Student: A phenylalanine sits among glutamates and lysines on a helix of our target, a bacterial co-chaperone DjlA N-terminal domain-containing protein.

The target sequence is: MTTDIKKQEDLGISWLFQEQFGFSQIPLNQSYEAYFKSLLVCANGDGTLADAERDWVIGYASAYNRDPAIIEKLKVYKADEDLETLFSGDPLIIETRRSLLLDAIQACAADGEYSEKERAVVLKGAKALNISEDELKKIEEIYFETVKLREKRLAVLYPKGLPY

The starting minibinder is: MRRRFSRRVRRLLRIARLVARYSSYSVEEKREQVRFFFSFILRILRNGGNEEEIREVKKMYRELMKELQ

This is the structural model for those sequences.
């Protein structure tokens, strides 16, 4: 019963990591709770955490994280913790700090706008992680290119507009 | 930001402004990037058929390109 379903789920997760990140291995399933909470704190940067932003983080966590207990916590998390406190609670955040900043930008942008207030919070987080504003700009340029590529792909593949 | 634009269009408009203000690109590259993003915005709007939005976006484009002289 569970063996074939588990094999299919493992292939799905491996496919996502390979296709989205180019990783040849799935990272160990460690608690990424502080990581995902940090994304929500950044998205709450203007004092309002939109449903679209929370849904983006939960969707991302659901697709890549195999710990359902974290998903339930993210649904009710108030995004009211200090970023430096969250960062100090999980050493994996230091190791993945550049990925975290890119993910934070995308979470902030989920409602259609990466606002200047949200950018200020992301920059504050970058400084706490020893990432300069110049390096943050390079990370932001990855986000710009990602959106541009998505639009090019949609324009070529669906010249008459989106089917869905 | 104008709330009548779709989330997809608002995202592209925001990125164009961030490119102009915060990117590390040269002025010439900033102008080229802004031009690319607005071409996608106009394609989306022409498929949606809203002429008032198209006129407004063209005005935004001219204003942003003037800032990048």
């Amino acid at each position: 019963m569970t063996t074939d379903i588990k094999k299919q789920e493992d292939l799905g997760i491996s496919w996502l990591f390979q296709e989205q990140f180019g990783f040849s291995q799935i990272p160990l399933n460690q608690s990424y709770e502080a990581y995902f909470k940090s994304l929500l704190v950044c998205a709450n940067g203007d004092g309002t955490l939109a449903d679209a932003e929370r849904d983006w983080v939960i969707g991302y966590a659901s697709a890549y994280n195999r710990d359902p207990a974290i998903i339930e916590k993210l649904k009710v998390y108030k995004a009211d913790e200090d970023l430096e406190t969250l960062f100090s609670g999980d050493p994996l955040i230091i190791e993945t700090r550049r990925s975290l900043l890119l993910d934070a930008i995308q979470a902030c942008a989920a409602d259609g706008e990466y606002s200047e207030k949200e950018r200020a919070v992301v920059l504050k987080g970058a400084k706490a992680l020893n990432i300069s504003e110049d390096e943050l700009k390079k990370i932001e340029e990855i986000y710009f290119e990602t959106v541009k590529l998505r639009e090019k792909r949609l324009a070529v593949l669906y010249p008459k507009g989106l089917p869905y | 930001m104008r709330r009548r634009f779709s989330r997809r269009v608002r995202r592209l408009l925001r990125i164009a402004r961030l490119v102009a203000r915060y990117s590390s690109y040269s002025v010439e590259e900033k102008r080229e990037q802004v031009r690319f993003f607005f071409s996608f915005i106009l394609r989306i709007l022409r498929n949606g058929g809203n002429e008032e939005e198209i006129r407004e976006v063209k005005k935004m484009y001219r204003e942003l390109m003037k800032e990048l002289q």

Tutor: That is the target's F144, touched by the binder's I15, L18, V19 and F37. Here, residues numbered above 100 are the target's, and the rest are the binder's. All structures and binding outcomes are computed predictions, untested by experiment.

Student: The binder's R10 hydrogen-bonds to the D111 backbone and forms a salt bridge with E113, while R43 rests against A155. What is the expected outcome of R10->H with R43->I?

Tutor: Probably diminished binding, so the starting design remains our reference, the best so far. H10 hydrogen-bonds to E113 but loses the salt bridge and backbone bond, and I43 makes no lasting contact. Either mutation could be responsible.

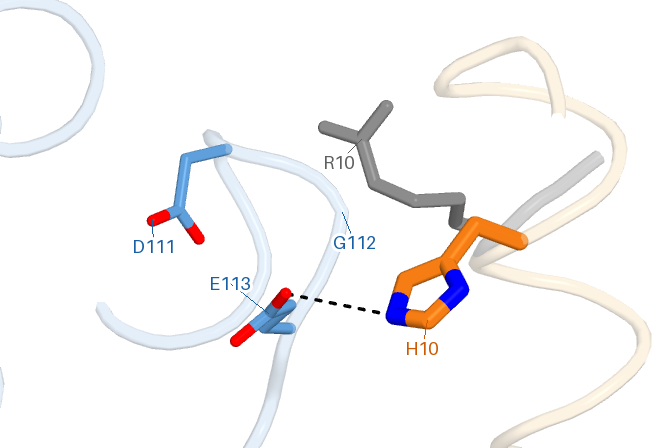
R10->H beside D111, G112 and E113, with the old side chain gray, the new one orange and target residues blue. The close-ups each come from a single predicted structure, whose polar contacts are dashed; a bond that most other predictions lack is treated as absent in the text.

Student: L18 lies against Y114 and F144. Would L18->F make a stronger or weaker candidate?

Tutor: Weaker, the prediction suggests. F18 touches R119, E140 and F144 but leaves Y114, and the R21 salt bridge to E116 disappears. The rigid ring may fit this spot poorly.

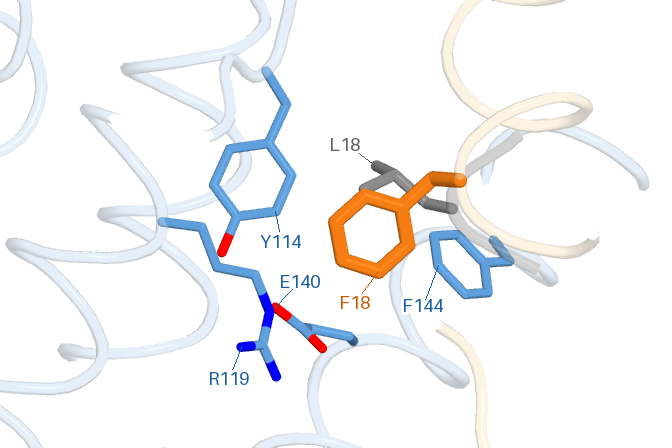
L18->F among the target's Y114, R119, E140 and F144.

Student: R8 pairs with E151 and touches L162. R11 hydrogen-bonds to the A109 and G112 backbones and touches V147. Does R8->K with R11->K weaken binding?

Tutor: Yes, in the model it does. K8 keeps E151 but loses L162, and K11 retains only G112. Lysine preserves the charge, so arginine's reach and branched tip may matter.

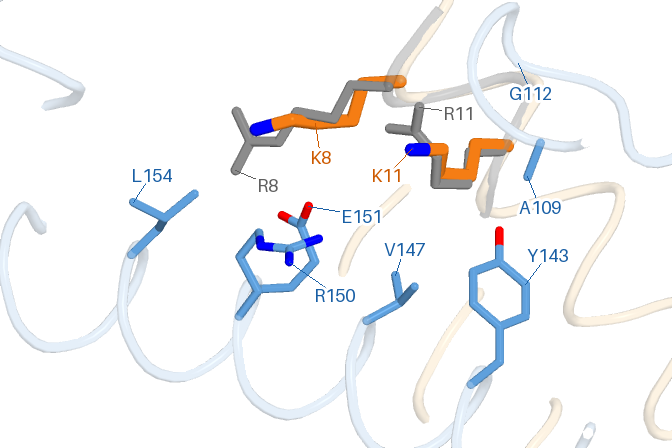
R11->K and R8->K with the target's A109, G112, V147 and E151.

Student: R7 touches D111, I15 meets Y143, F144 and V147, L18 meets Y114 and F144, and F37 meets F144 and K148. With R7->V, I15->V, L18->I and F37->Y, would you call the binder stronger or weaker?

Tutor: Much weaker, by prediction, with no reliable placement on the target. Disturbed packing around F144 is plausible, but no single mutation can be blamed.

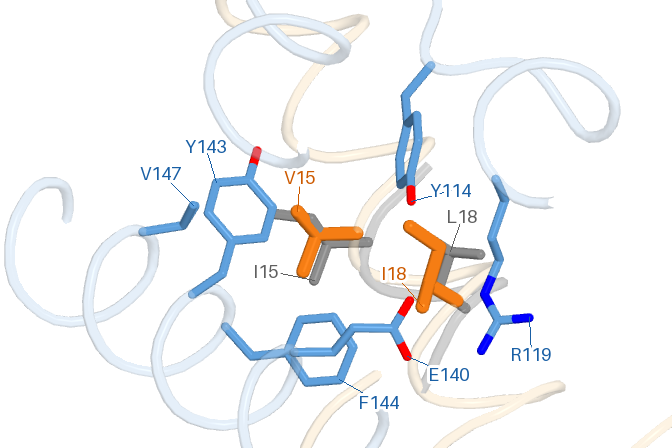
I15->V and L18->I with the target's Y114, Y143, F144 and V147.

Student: L12 touches E151, and R14 touches Y114. Is binding lost with L12->M and R14->V?

Tutor: No, predicted binding is about the same, and the reference stays. Both replacements keep those partners, suggesting some tolerance. F40 gains A155, while R11 loses A109 and G112, so the contacts do not neatly explain the tie.

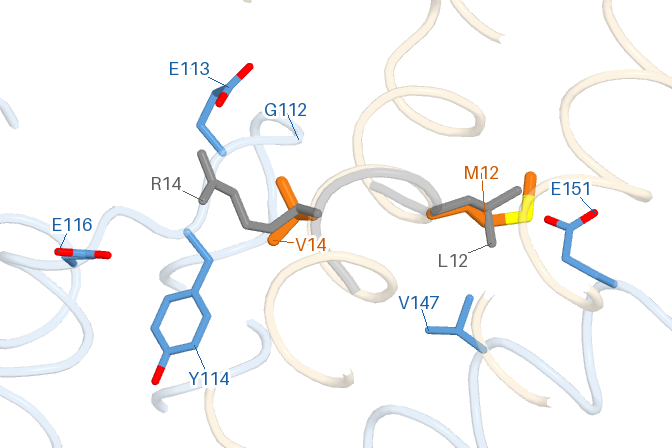
R14->V and L12->M with the target's Y114 and E151.

Student: R7 touches D111, R8 pairs with E151, Y25 touches E141, and Q33 hydrogen-bonds to K148. Are R7->E, R8->P, Y25->G and Q33->M bad news for binding?

Tutor: Yes, very bad news in the prediction, which finds no trustworthy complex. Glutamate might repel D111, proline could disrupt the first helix, and glycine could loosen the loop.

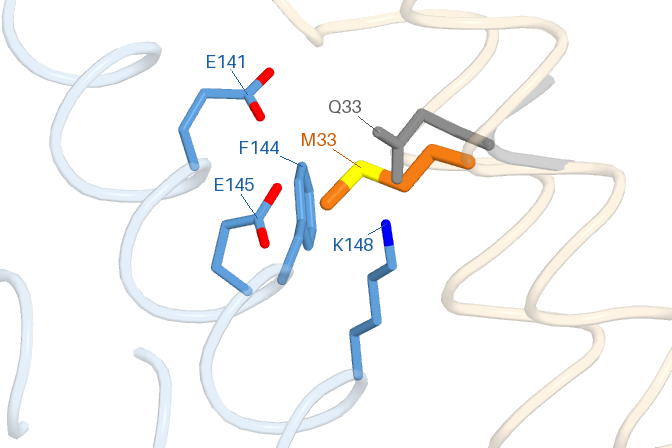
Q33->M near the target's E141, F144, E145 and K148.

Student: In the loop, the S24 backbone hydrogen-bonds to E141. On the second helix, F40 lies against E151 and K152. What should we expect from S24->W with F40->Y?

Tutor: Probably diminished binding. The modelled arrangement is too uncertain to read contacts from. Both mutations add bulk, which may be hard to accommodate.

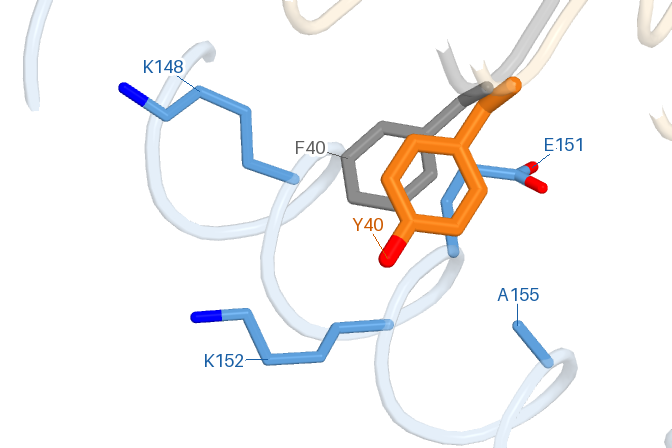
F40->Y beside the target's K148, E151, K152 and A155.

Student: R21, late in the first helix, forms a salt bridge with E116. Would R21->K be a stronger or weaker candidate?

Tutor: Stronger, it seems from the prediction, and this mutant becomes the reference. K21 keeps the bridge and also nestles against E116. The Y22 backbone gains a hydrogen bond to K137, and S24 adds one to E141. The shorter side chain may let this region settle closer.

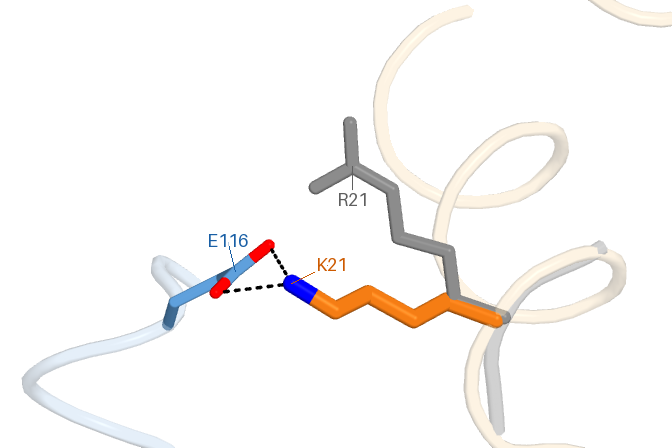
R21->K beside the target's E116.

Student: R11 holds A109, G112 and V147, and I15 covers Y143, F144 and V147. Does R11->L with I15->S weaken binding?

Tutor: Yes, predicted binding falls sharply, and no dependable arrangement emerges. Leucine's side chain cannot hydrogen-bond, and serine offers little to a hydrophobic patch, so both may contribute.

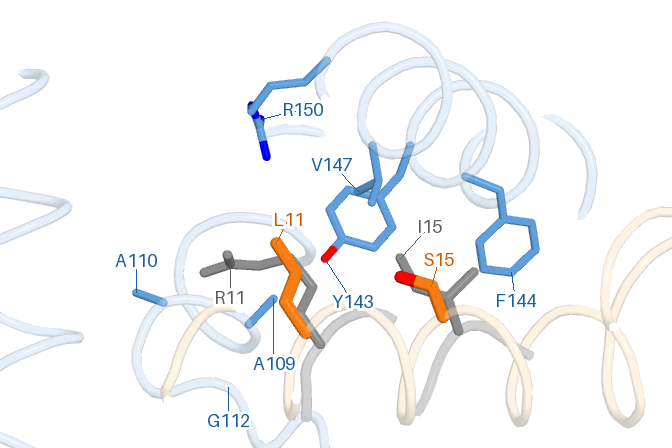
R11->L and I15->S with the target's A109, G112, Y143, F144 and V147.

Student: Y22 hydrogen-bonds to E116 and, through its backbone, K137, and it touches R119. Y25 rests on E141. Would you call the mutant with Y22->F and Y25->F stronger or weaker?

Tutor: Weaker, as modelled. Both rings keep their packing, but the hydrogen bond to E116 goes, as does one from S24 to E141. At least one hydroxyl appears useful on this acidic surface.

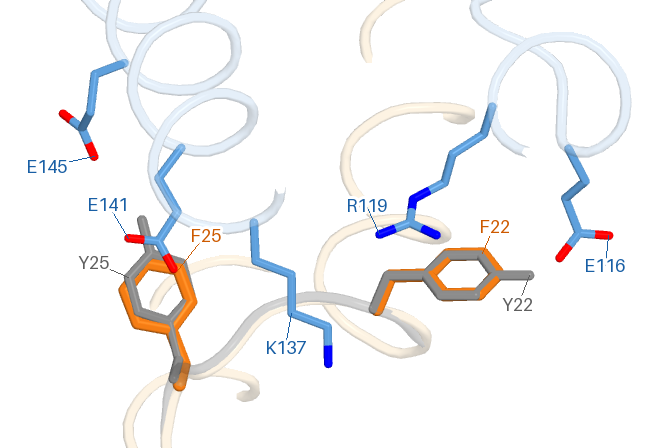
Y22->F and Y25->F with the target's E116, R119, K137 and E141.

Student: R10 still engages the D111 backbone and E113. Is binding lost with R10->H alone?

Tutor: Yes, computed binding declines. H10 only grazes G112, and R14 shifts its salt bridge from E113 to E116. Histidine, shorter and mostly neutral, probably suits this acidic loop less well.

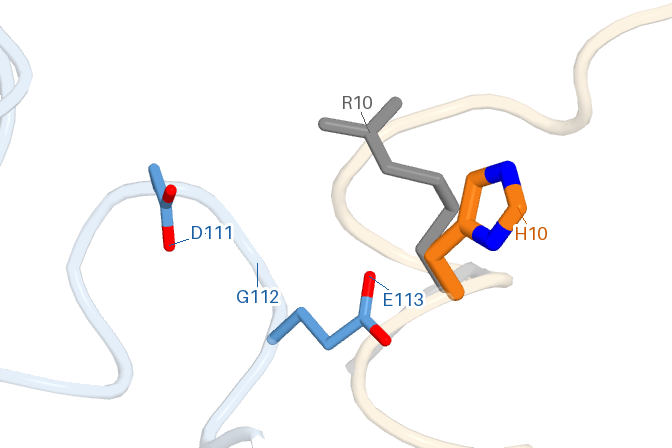
R10->H with the target's D111, G112 and E113.

Student: R8 meets E151 and L162, L12 touches E151, S23 brushes K137 and E141, and Q33 bonds to K148. Do R8->N, L12->I, S23->T and Q33->H spell trouble?

Tutor: Yes, serious trouble for predicted binding, with no credible bound position. Losing the charge facing E151 may contribute, though the mutations cannot be separated.

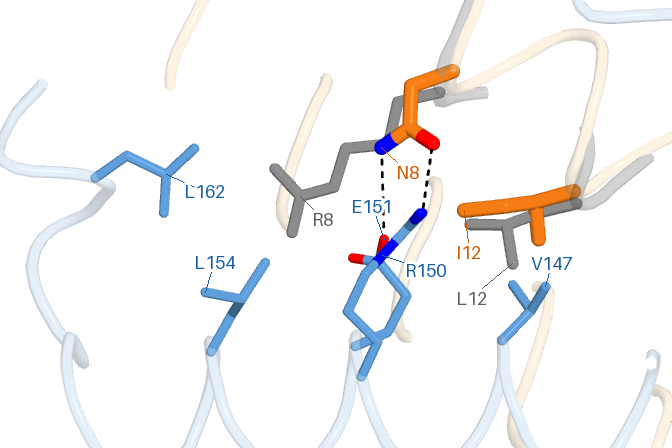
R8->N and L12->I near the target's V147, E151 and L162.

Student: M1 has no stable contact, R11 holds A109 and G112, L12 touches E151, and Q33 bonds to K148. What is expected of M1->K, R11->Y, L12->S and Q33->N?

Tutor: Probably greatly diminished binding. The binder cannot be placed with confidence, so blaming the loss of arginine's hydrogen bonds or leucine's packing is only a guess.

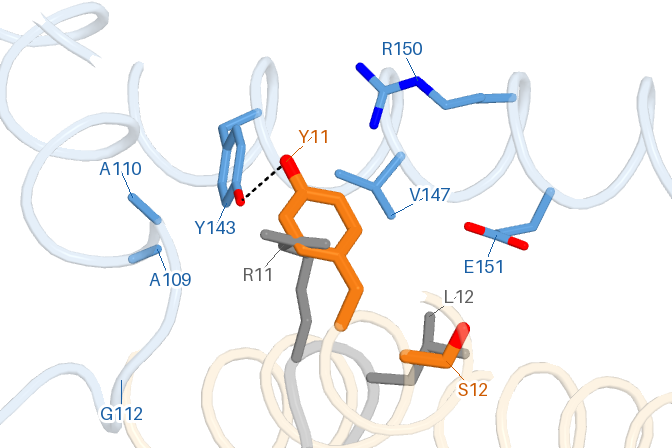
R11->Y and L12->S with the target's A109, G112, V147 and E151.

Student: R11 bonds to the A109 and G112 backbones, and L18 spans Y114 and F144. Would R11->H with L18->I be stronger or weaker?

Tutor: Far weaker, the model suggests. H11 keeps G112 and V147 and hydrogen-bonds to Y143, but loses A109. I18 adds E116 and R119, while S24 loses its backbone bond to E141. The new contacts apparently cannot make up for the lost hydrogen bonds.

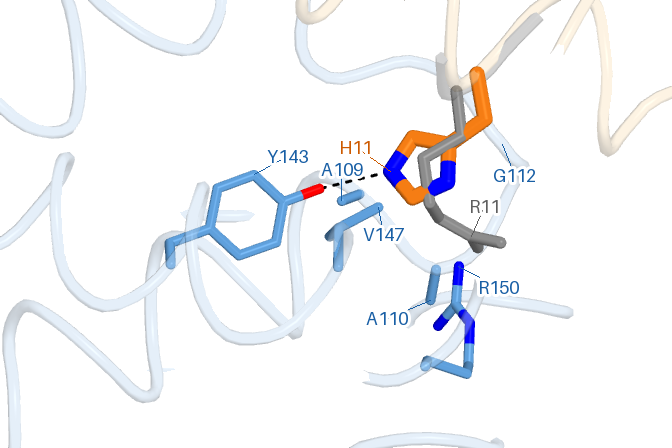
R11->H among the target's A109, G112, Y143 and V147.

Student: R10 holds D111 and E113, and in this reference R43 hydrogen-bonds to the A155 and P159 backbones. Does R10->K with R43->I weaken binding?

Tutor: Yes, it is predicted to. K10 merely touches G112, I43 has no lasting partner, and R14 loses E113. Charge alone may be insufficient at position 10, although removing R43 could also explain the decline.

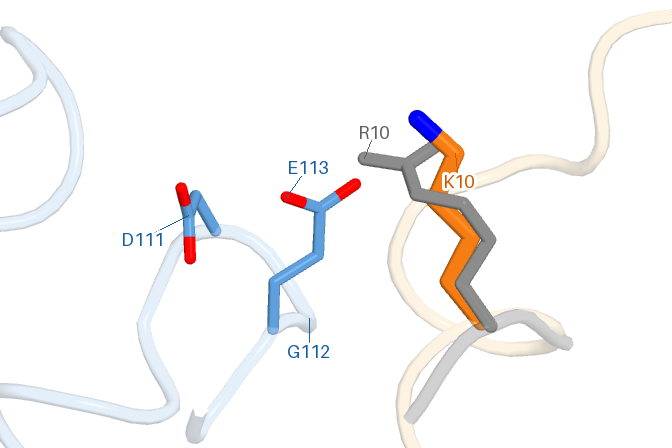
R10->K beside the target's D111, G112 and E113.

Student: L18 contacts Y114 and F144, and F40 contacts E151 and K152. With L18->M and F40->V, would you call the result stronger or weaker?

Tutor: Stronger, by prediction, and both mutations join K21 in the reference. M18 keeps both partners, while V40 keeps only E151. R11 and R14 gain hydrogen bonds to the A110 and Y114 backbones respectively, though R10 loses its salt bridge. Flexible methionine or smaller valine may ease the fit.

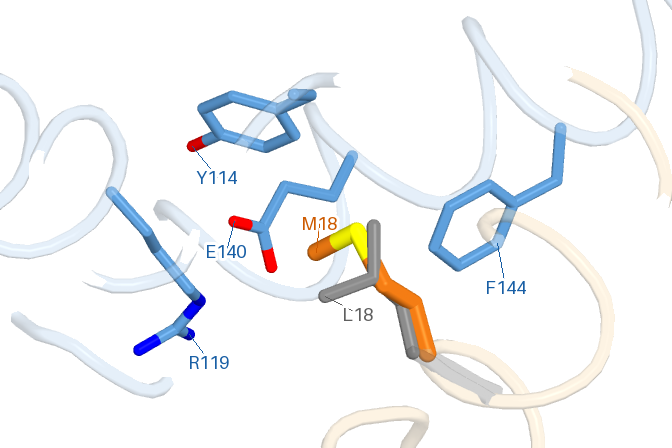
L18->M among the target's Y114, R119, E140 and F144.

Student: Now R7 touches D111 and G112, and R11 bonds to A109, A110 and G112. F36 lies along K148, E151 and K152, and F37 touches K148. Is binding lost with R7->Y, R11->L, F36->N and F37->Y?

Tutor: Yes, modelled binding declines steeply. Y7 keeps D111 and Y37 bonds to the F144 backbone, but L11 touches only V147 and N36 disengages. Losing the grip on the target's loop and the F36 packing probably outweighs the new bond.

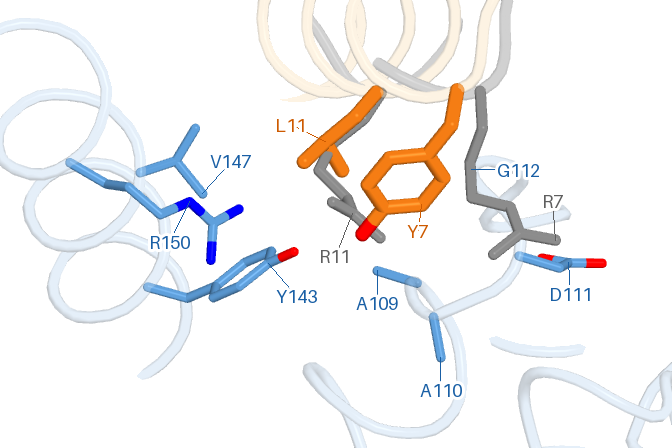
R11->L and R7->Y with the target's A109, A110, D111, G112 and V147.

Student: F37 leans on K148. Is F37->L alone bad news?

Tutor: Yes, it is bad news for expected binding. L37 still touches K148, but F36 loses E151, and Q33 switches its hydrogen bond from E145 to K148. The ring may help position its neighbors in this setting.

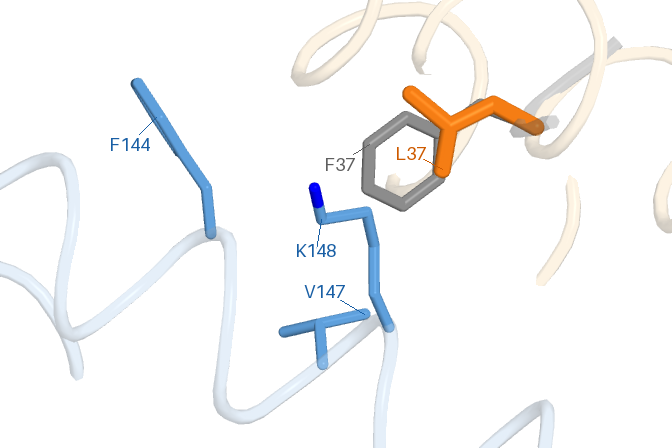
F37->L near the target's F144, V147 and K148.

Student: Q33 bonds to E145 and F37 touches K148, while N50 and R62 have no steady target contact. What is the expected outcome of Q33->F, F37->L, N50->Q and R62->E?

Tutor: Probably improved binding, making this the reference. F33 lies against F144, E145 and K148, while L37, Q50 and E62 make no lasting contact. Since F37->L alone hurts, the ring at 33 may compensate for the one removed, but no mutant isolates that effect.

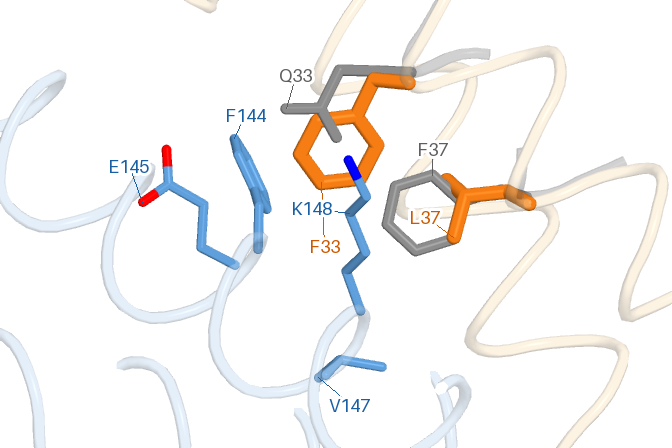
Q33->F and F37->L with the target's F144, E145, V147 and K148.

Student: Which design is best overall?

Tutor: That one, carrying L18->M, R21->K, Q33->F, F37->L, F40->V, N50->Q and R62->E. Its predicted binding is far better than the starting design's, and its interface is confidently modelled.

Its sequence is: MRRRFSRRVRRLLRIARMVAKYSSYSVEEKREFVRFLFSVILRILRNGGQEEEIREVKKMYEELMKELQ

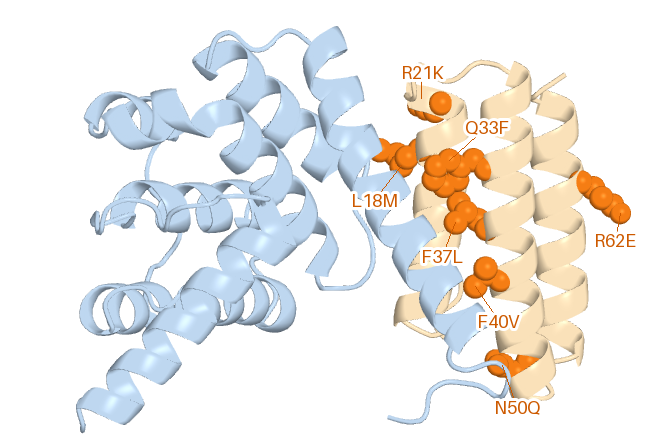
The final complex, with the target pale blue, the binder pale orange and side chains that differ from the start as orange spheres.

Student: So what does this target want from a binder?

Tutor: The predictions favor arginines at 10 and 11, hydrogen-bonding to the target's backbone around D111, and another at 8 facing E151. They favor hydrophobic cover around F144 from I15, M18, V19 and F33, with F36 and V40 farther along the target helix and R43 reaching P159. Near E116 and E141, they prefer lysine at 21 and the hydroxyl-bearing Y22, S24 and Y25. Positions 12 and 14 look more tolerant.

Single mutations argue against histidine at 10, phenylalanine at 18, and leucine at 37 without accompanying changes. Combined mutations also warn against replacing R11, shrinking I15, removing both tyrosine hydroxyls or putting proline in the first helix, though the share of each is less certain.